# Side-chain preferences at an antibody interface with a YdhG-like protein

The starting design was an antibody Fv modelled against a YdhG-like domain-containing protein, with all three heavy-chain (HC) CDRs and the first and third light-chain (LC) CDRs resting on the target. All structures and binding effects described here were computed, not measured.

Target sequence: MKQLDDFYLKQEEPVKGVFLALKDIILKQDHNITHVLKYGMPFFCYKGKMFCYLWIHKKLKQPYIGIVEGKHFDEPFLIQEARSRMKIMMLNAGKDLPLEQIESILQKALNLYRSGIIKV

Starting design: VH: EVQLVQSGAEVKKPGESLKISCKGSGYDFDGYWIGWVRQMPGKGLEWMGDIYPYNSAITYSEKFKVQVTISADKSISTAYLQWSSLKASDTAMYYCARLEDNADLDMNIPYEYWGQGTLVTVSS VL: DIVMTQTPLSLSVTPGQPASISCRSSQSLLDDYGDNLLHWYLQKPGQSPQLLIYKASNRASGVPDRFSGSGSGTDFTLKISRVEAEDVGVYYCSQTYERPITFGQGTKVEIK

Predicted starting complex, target first:
């Protein structure tokens, strides 16, 4: 059994379902995306460079998508907190995923790598 | 203030089971990795594994994965290291340490806080 | 696994003199963000390890400025500009670039 599969299987609902849905959404955005367990967390890479990840907010105890190069974006739903480089999109496991918003920010993030702003 | 307080010293015989604890206070326990580090008498530090208590994500060092069980009870802010059958070679000092979660990698401060250690002595 | 190799393994220093400890990793510890995921700890006699330097060159809170770290990639150095009696103990380098987290063998620093 792969370490990634074990990570998802051990998550508690409703977060487990959110993480599994997000995994499928992210992997569908580009055929060059790979999925790895890094630093104990599920990361997604574009041509070997990390671009996003999934985790749980320490205080809010809700899932989020981390955008590795988040400093390039000023969308109000991306939260910086004490981060210098990354930003996060908070989700609510009790609500439907905002799919259009998720896909929009994922494509904007990937375009940094496609265009060479973030060198792969 | 962040504190990690470990359970007291143990004197055991080979074949006995043991569960030692590490209680965190002064922070949101669930949101940080807790690592376990072994130090055999007169020897260096060996990372055994760690756990993220919120979701029980665990990573083991290959050396230790079949020898110990790492667990946590987030309702009482406590991580555990457990043996089902102790050996004399398990005699060591065991530390827990807190790692900042990896969700903000550029602010991560690895193992800034350590427990006081738990001395485990296994002898016939 | 990333092997961490420290030299020397033992160091005897006259009080007030400098000390230098080397740590070499079996692969680069430089991450995609330009951080070297190499850290230094001091274990004083009878105590838990304490963090001295994180990410190669950043002093942890409360660590005197006589401690400095440098290096990148695979070669790293901890320097103590003037060794004091309270600096006695075993120094370890450690990497968090990947799991398993690994430590160097330790460098015992004594006052002669």
């Amino acid at each position: 059994m792969k370490q990634l599969d074990d990570f998802y299987l051990k998550q508690e609902e409703p977060v487990k379902g959110v993480f599994l849905a997000l995994k499928d959404i992210i992997l569908k955005q580009d055929h060059n995306i790979t999925h790895v367990l890094k630093y104990g967390m599920p990361f997604f890479c574009y041509k070997g460079k990390m671009f996003c990840y999934l985790w749980i907010h320490k205080k809010l105890k809700q899932p989020y998508i981390g955008i590795v190069e988040g400093k390039h974006f000023d969308e109000p739903f991306l939260i910086q907190e004490a981060r210098s480089r990354m930003k996060i999109m908070m989700l609510n496991a009790g609500k439907d995923l905002p799919l259009e918003q998720i896909e929009s920010i994922l494509q904007k993030a990937l375009n940094l790598y496609r265009s060479g702003i973030i060198k792969v | 203030e962040v504190q990690l307080v470990q359970s007291g010293a143990e004197v055991k015989k080979p074949g006995e089971s043991l569960k030692i604890s590490c209680k965190g206070s002064g922070y949101d326990f669930d949101g940080y990795w807790i690592g376990w580090v072994r130090q055999m008498p007169g020897k260096g530090l060996e990372w055994m594994g760690d756990i993220y208590p919120y979701n029980s994500a665990i990573t083991y060092s290959e050396k230790f994965k079949v020898q110990v069980t790492i667990s946590a009870d987030k309702s009482i802010s406590t991580a555990y290291l457990q043996w089902s059958s102790l050996k004399a070679s398990d005699t060591a000092m065991y530390y827990c340490a807190r790692l900042e979660d990896n969700a903000d990698l550029d602010m991560n401060i690895p193992y800034e806080y350590w427990g006081q250690g738990t001395l485990v002595t296994v002898s016939s | 696994d990333i092997v961490m190799t420290q030299t020397p393994l033992s160091l005897s220093v006259t009080p007030g003199q400098p000390a230098s400890i080397s740590c070499r990793s079996s692969q680069s510890l430089l991450d995609d963000y330009g951080d070297n995921l190499l850290h230094w700890y001091l274990q004083k006699p009878g105590q838990s390890p304490q963090l001295l330097i994180y990410k190669a060159s950043n002093r942890a809170s409360g660590v005197p400025d006589r401690f400095s770290g440098s290096g990148s990639g695979t070669d790293f150095t901890l320097k103590i500009s003037r060794v004091e009696a309270e600096d006695v103990g075993v120094y370890y380098c450690s990497q968090t670039y990947e799991r398993p987290i690994t430590f160097g063998q330790g460098t015992k620093v004594e006052i002669k």

Numbering runs sequentially along each chain, and residues without an HC or LC prefix belong to the target. CDR-H1 faced Lys58 and Lys61, while HC Trp33 and HC Tyr52 met Trp55. CDR-H2 also reached Phe7 and Gln11, CDR-H3 stretched from Lys58 to Met86, and CDR-L1 lay against Lys49, Arg85 and Met86. Each candidate was compared with the incumbent, the best design up to that point.

## CDR-L1 beside Met50 and Arg85

LC Tyr33Leu replaced a ring that contacted Val68, Arg85 and Met86. The predicted outcome was a gain in binding, and the candidate became the incumbent. Leucine gave up Val68 but kept the other contacts and the backbone hydrogen bond to Arg85, while HC Asp106 and LC Asp32 gained hydrogen bonds to the target backbone. A smaller hydrophobic group may have let the loops settle closer.

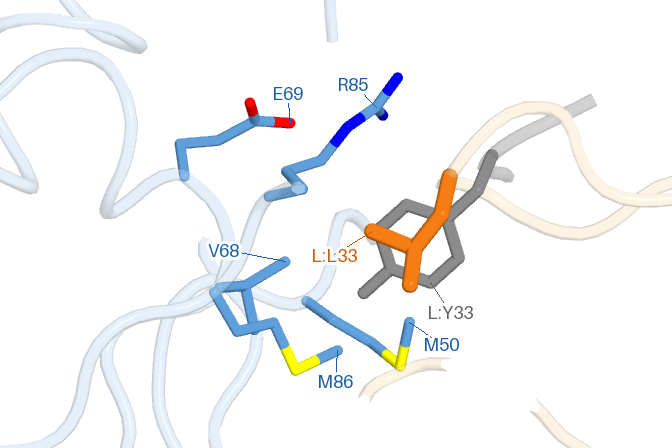
LC Tyr33Leu near Val68, Arg85 and Met86, with the old side chain gray, the new one orange and target residues blue. Here and below, any dashes link polar atoms that lie close in one sampled model; the text counts only contacts that most of the models share.

LC Asp32Ser shortened a residue that lay against Met50 and hydrogen-bonded to its backbone. Weaker binding was computed, and the aspartate stayed. Serine could not be placed reliably; it may have been too short to make that bond.

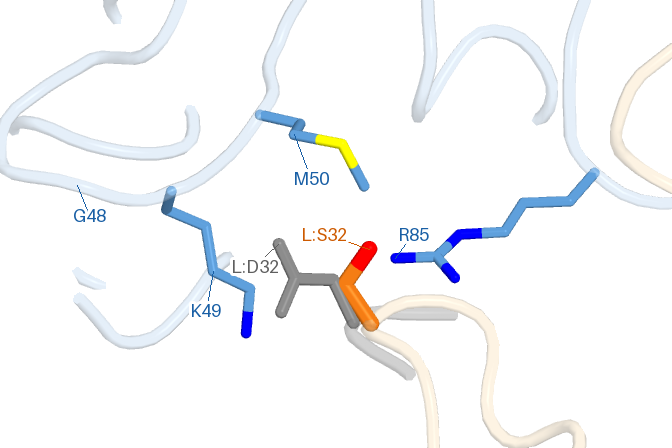
LC Asp32Ser beside Lys49, Met50 and Arg85.

LC Asp32Tyr put a ring at the same Met50 contact. Predicted engagement of the target waned. Tyrosine still touched Met50 but lacked the hydrogen bond, suggesting that bulk could not replace aspartate's polar interaction.

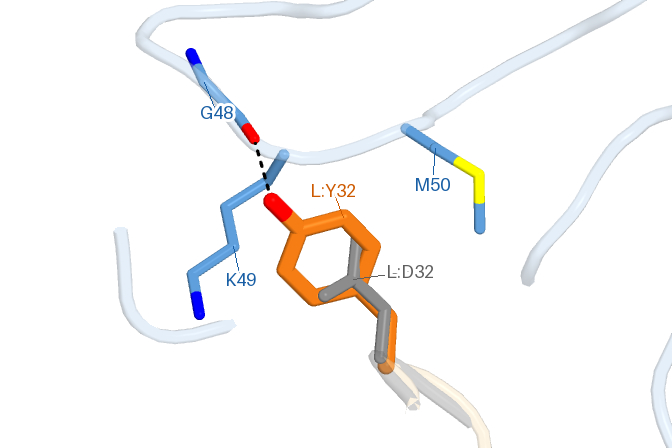
LC Asp32Tyr beside Gly48, Lys49 and Met50.

## CDR-H3 and CDR-H1

HC Asp104Tyr removed the salt-bridge partner of Arg83. In the model, this candidate looked like a worse binder than the incumbent. The ring lay along Glu81, Ala82 and Arg83, but these contacts apparently did not repay the lost charge pairing.

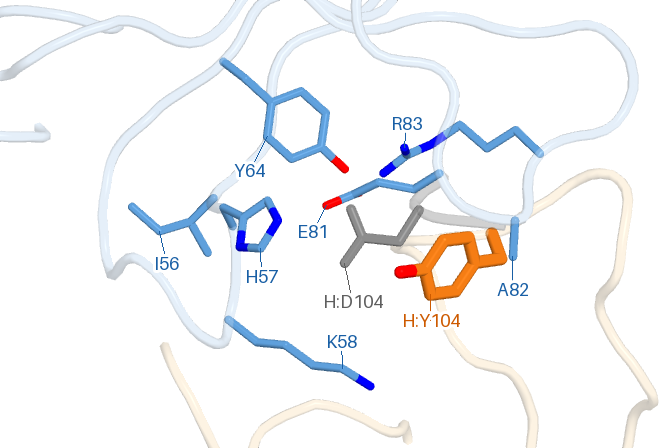
HC Asp104Tyr with Glu81, Ala82 and Arg83.

HC Leu105Phe enlarged a residue with no consistent target contact in the incumbent. Its predicted affinity was essentially unchanged, so leucine was retained. Phenylalanine reached Met86, a contact that seemed to add little.

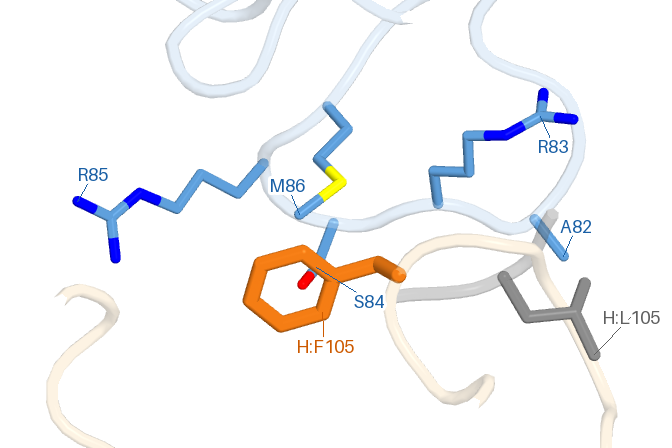
HC Leu105Phe by the loop from Ala82 to Met86.

HC Tyr32Gln exchanged the ring resting against Lys58 for a flexible amide. This variant of the incumbent was predicted to be a weaker binder. Glutamine only grazed Lys58, and interactions with Arg83, Ser84 and Arg85 disappeared elsewhere. The ring probably gave the lysine's aliphatic stem a broad surface, steadying the wider interface.

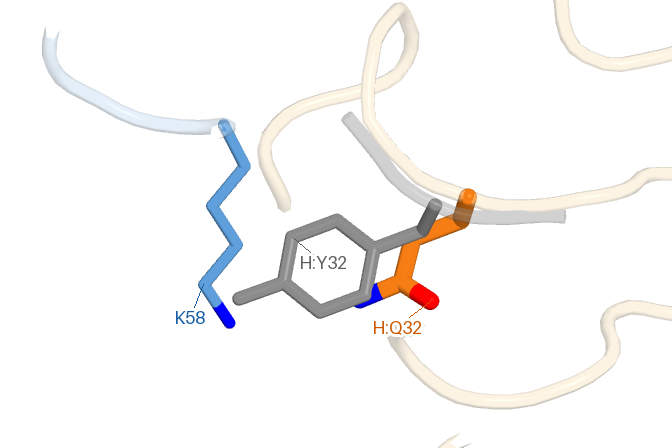
HC Tyr32Gln next to Lys58.

HC Trp33Thr removed the indole that contacted Gly40 and Trp55. The modelled outcome was a large loss of binding. No dependable placement emerged for threonine, which was presumably too small to span the target's loop and strand as tryptophan had.

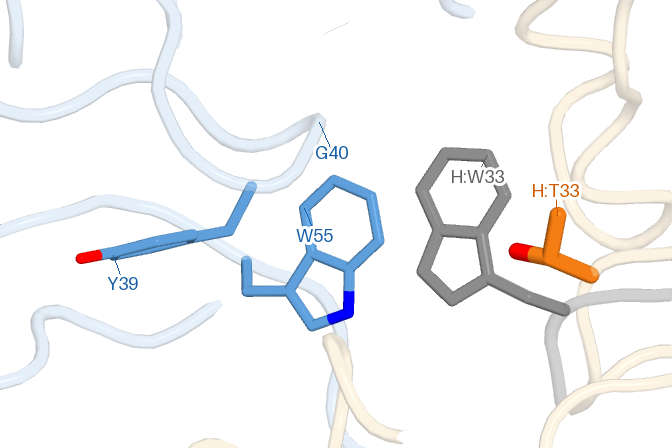
HC Trp33Thr facing Tyr39, Gly40 and Trp55.

HC Ala103Pro altered a residue that touched Met41 and hydrogen-bonded through its backbone to Tyr53. Tighter binding was computed, and the mutation was carried forward. Proline instead met Tyr39 and Met86. HC Gly31 gained a backbone hydrogen bond to Lys58, HC Asn102 bonded to Tyr64, and HC Asp101 reached Tyr39, although HC Asp106 and LC Arg99 lost bonds to the target backbone. Proline restricts backbone rotation and may have held CDR-H3 in a better-fitting shape.

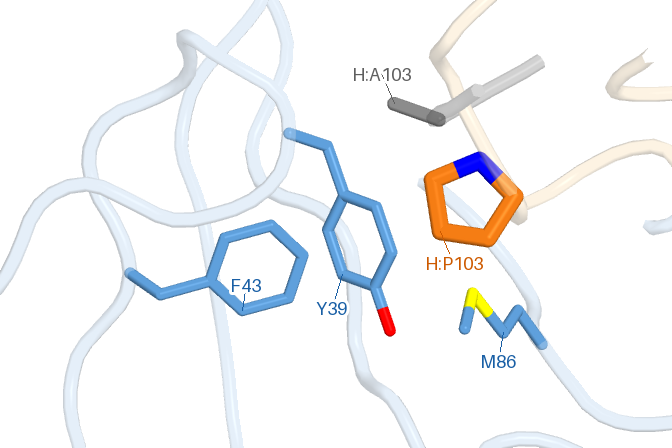
HC Ala103Pro near Tyr39, Phe43 and Met86, with the old binder superimposed on the new pose.

## CDR-L1 around Tyr39 and Met86

LC Leu33Pro changed a residue that now contacted Met50, Arg85 and Met86, with a backbone hydrogen bond to Arg85. Predicted engagement fell sharply. Proline touched only Arg85, without the bond, and heavy-chain hydrogen bonds to Trp55, Lys58 and Tyr64 also vanished. Its short reach and missing amide hydrogen were plausible causes.

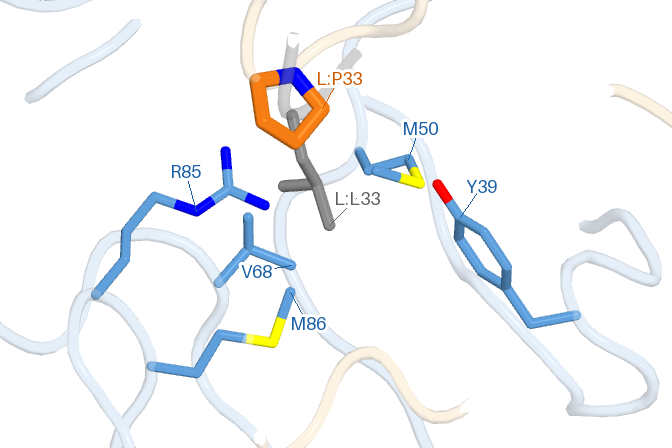
LC Leu33Pro among Met50, Arg85 and Met86.

LC Asp31Ile replaced a hydrogen-bond partner of Tyr39 with a branched hydrocarbon. The candidate looked like a far worse binder than the incumbent in the model. Isoleucine's position was uncertain, but its side chain cannot hydrogen-bond, which probably contributed.

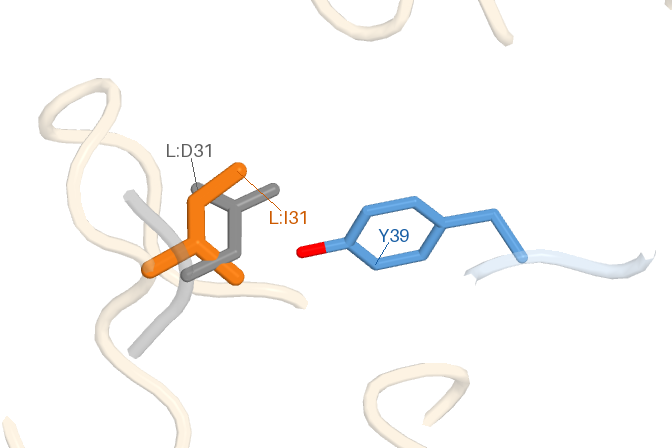
LC Asp31Ile next to Tyr39.

LC Asp31Asn exchanged the same partner of Tyr39 for a neutral amide of similar size. The calculation gave a large loss in affinity. Asparagine scarcely reached Tyr39, and the antibody shifted, losing polar contacts with Lys58 as HC Leu105 met Phe43 and Met86. Together, the two substitutions suggested a need for the carboxylate itself.

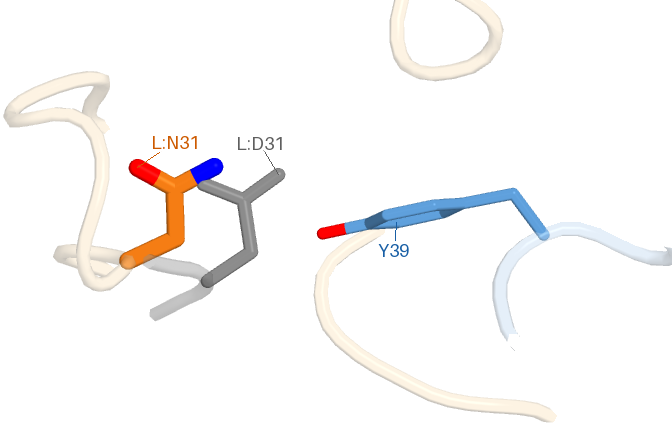
LC Asp31Asn next to Tyr39.

LC Leu37Thr shortened another residue lying against Tyr39. This variant was expected to bind more weakly than the incumbent. Threonine made no lasting target contact, and hydrogen bonds to Trp55 and Tyr64 gave way to others at Tyr39 and Arg85. Leucine's longer nonpolar side chain probably supported the Tyr39 ring.

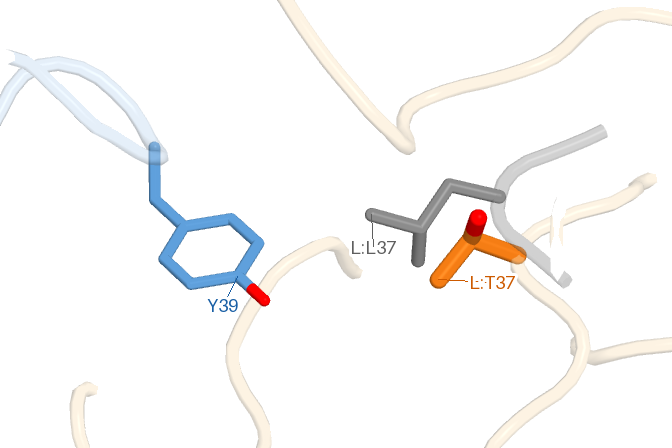
LC Leu37Thr near Tyr39.

LC Leu33Asp introduced a charge where leucine met Met50, Arg85 and Met86. The predicted result was a severe loss of binding, so leucine remained. Aspartate could not be positioned with confidence. Despite the nearby arginine, stripping water from a carboxylate between methionines would likely be costly.

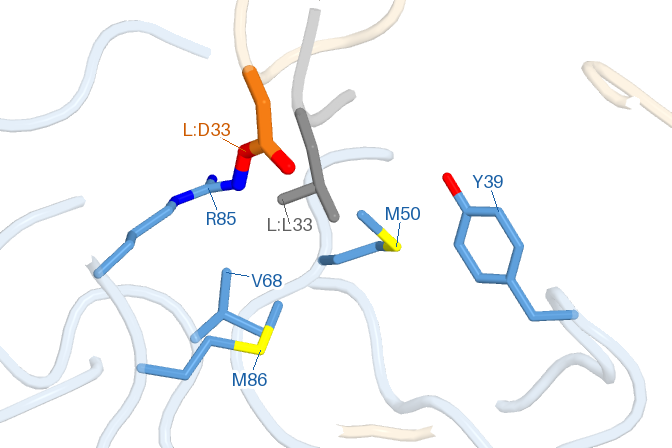
LC Leu33Asp among Met50, Arg85 and Met86.

## CDR-H2 and CDR-L3

HC Tyr52Ser removed a ring that both leaned against Trp55 and hydrogen-bonded to it. Much weaker binding was computed. Serine's placement was unresolved; it retained a hydroxyl but presumably lacked the reach and surface of tyrosine.

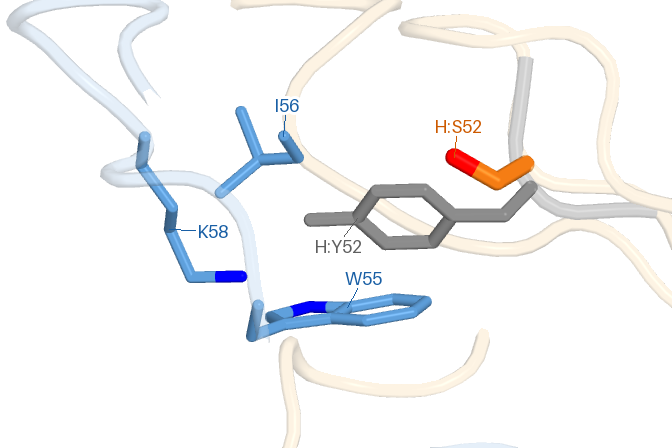
HC Tyr52Ser near Trp55, Ile56 and Lys58, with the variant superimposed on the earlier design's pose.

HC Ala57Phe enlarged a methyl group that touched Phe7. Predicted engagement intensified, and this candidate became the incumbent. Phenylalanine contacted Asp6, Phe7 and Leu37, while HC Thr59 reached Gln3. The ring probably covered surface between helix and strand that alanine had left open.

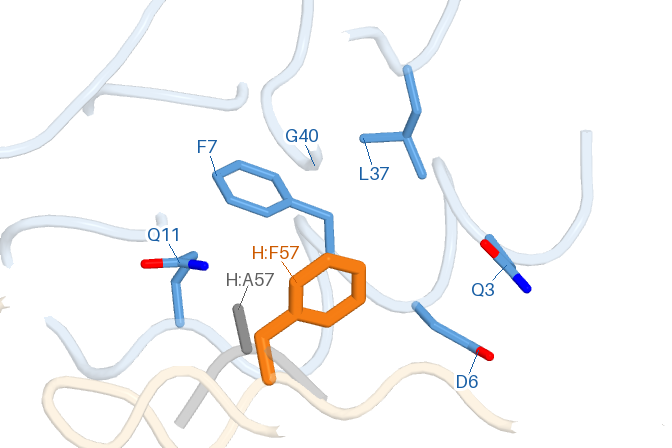
HC Ala57Phe with Gln3, Asp6, Phe7 and Leu37.

LC Arg99Lys kept the charge of a residue that only brushed Tyr39 and Gly40. As modelled, it looked like a far worse binder than the incumbent, and arginine was kept. Lysine found no stable contact, and the antibody moved, gaining contacts at Ala82 and Ser84 but losing others, including the salt bridge from HC Glu100 to Lys58. Arginine's faint direct contacts did not explain so large an effect.

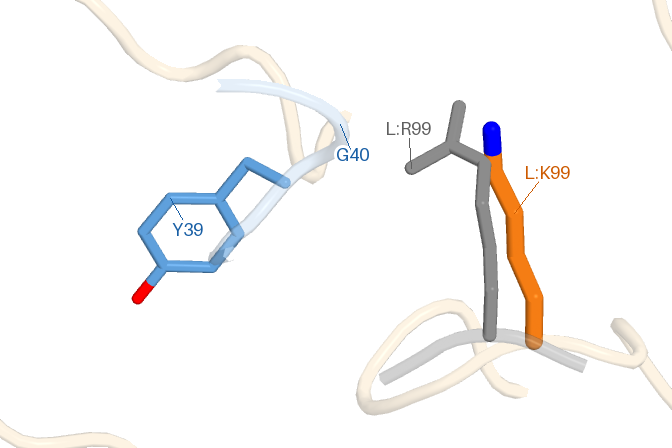
LC Arg99Lys beside Tyr39 and Gly40.

## The interface as a whole

The best design combined LC Tyr33Leu + HC Ala103Pro + HC Ala57Phe. It was predicted to bind far better than the starting design, and its interface was modelled with confidence.

Final design: VH: EVQLVQSGAEVKKPGESLKISCKGSGYDFDGYWIGWVRQMPGKGLEWMGDIYPYNSFITYSEKFKVQVTISADKSISTAYLQWSSLKASDTAMYYCARLEDNPDLDMNIPYEYWGQGTLVTVSS VL: DIVMTQTPLSLSVTPGQPASISCRSSQSLLDDLGDNLLHWYLQKPGQSPQLLIYKASNRASGVPDRFSGSGSGTDFTLKISRVEAEDVGVYYCSQTYERPITFGQGTKVEIK

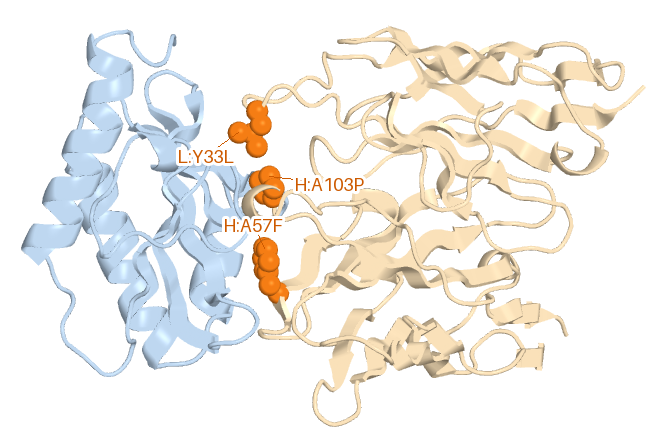
The final complex, with the target pale blue, the antibody pale orange and side chains differing from the start shown as orange spheres.

The predictions favored aromatic side chains across the first two heavy-chain loops: HC Tyr32 against Lys58, HC Trp33 and HC Tyr52 against Trp55, and HC Phe57 against Phe7 and Leu37. Around Tyr39, Met50 and Met86 they favored aliphatic residues, namely HC Pro103, LC Leu33 and LC Leu37. Aspartate was preferred at LC 31 for Tyr39, LC 32 for the Met50 backbone and HC 104 for Arg83. HC Asp28, HC Asp30 and HC Glu100 also paired with target lysines, although they were not varied.

The predictions argued against shrinking the aromatic contacts, neutralizing the tested aspartates, or placing proline or a negative charge at LC 33, and extra bulk at HC 105 offered no advantage. Even the conservative replacements of LC Asp31 and LC Arg99 were strongly disfavored.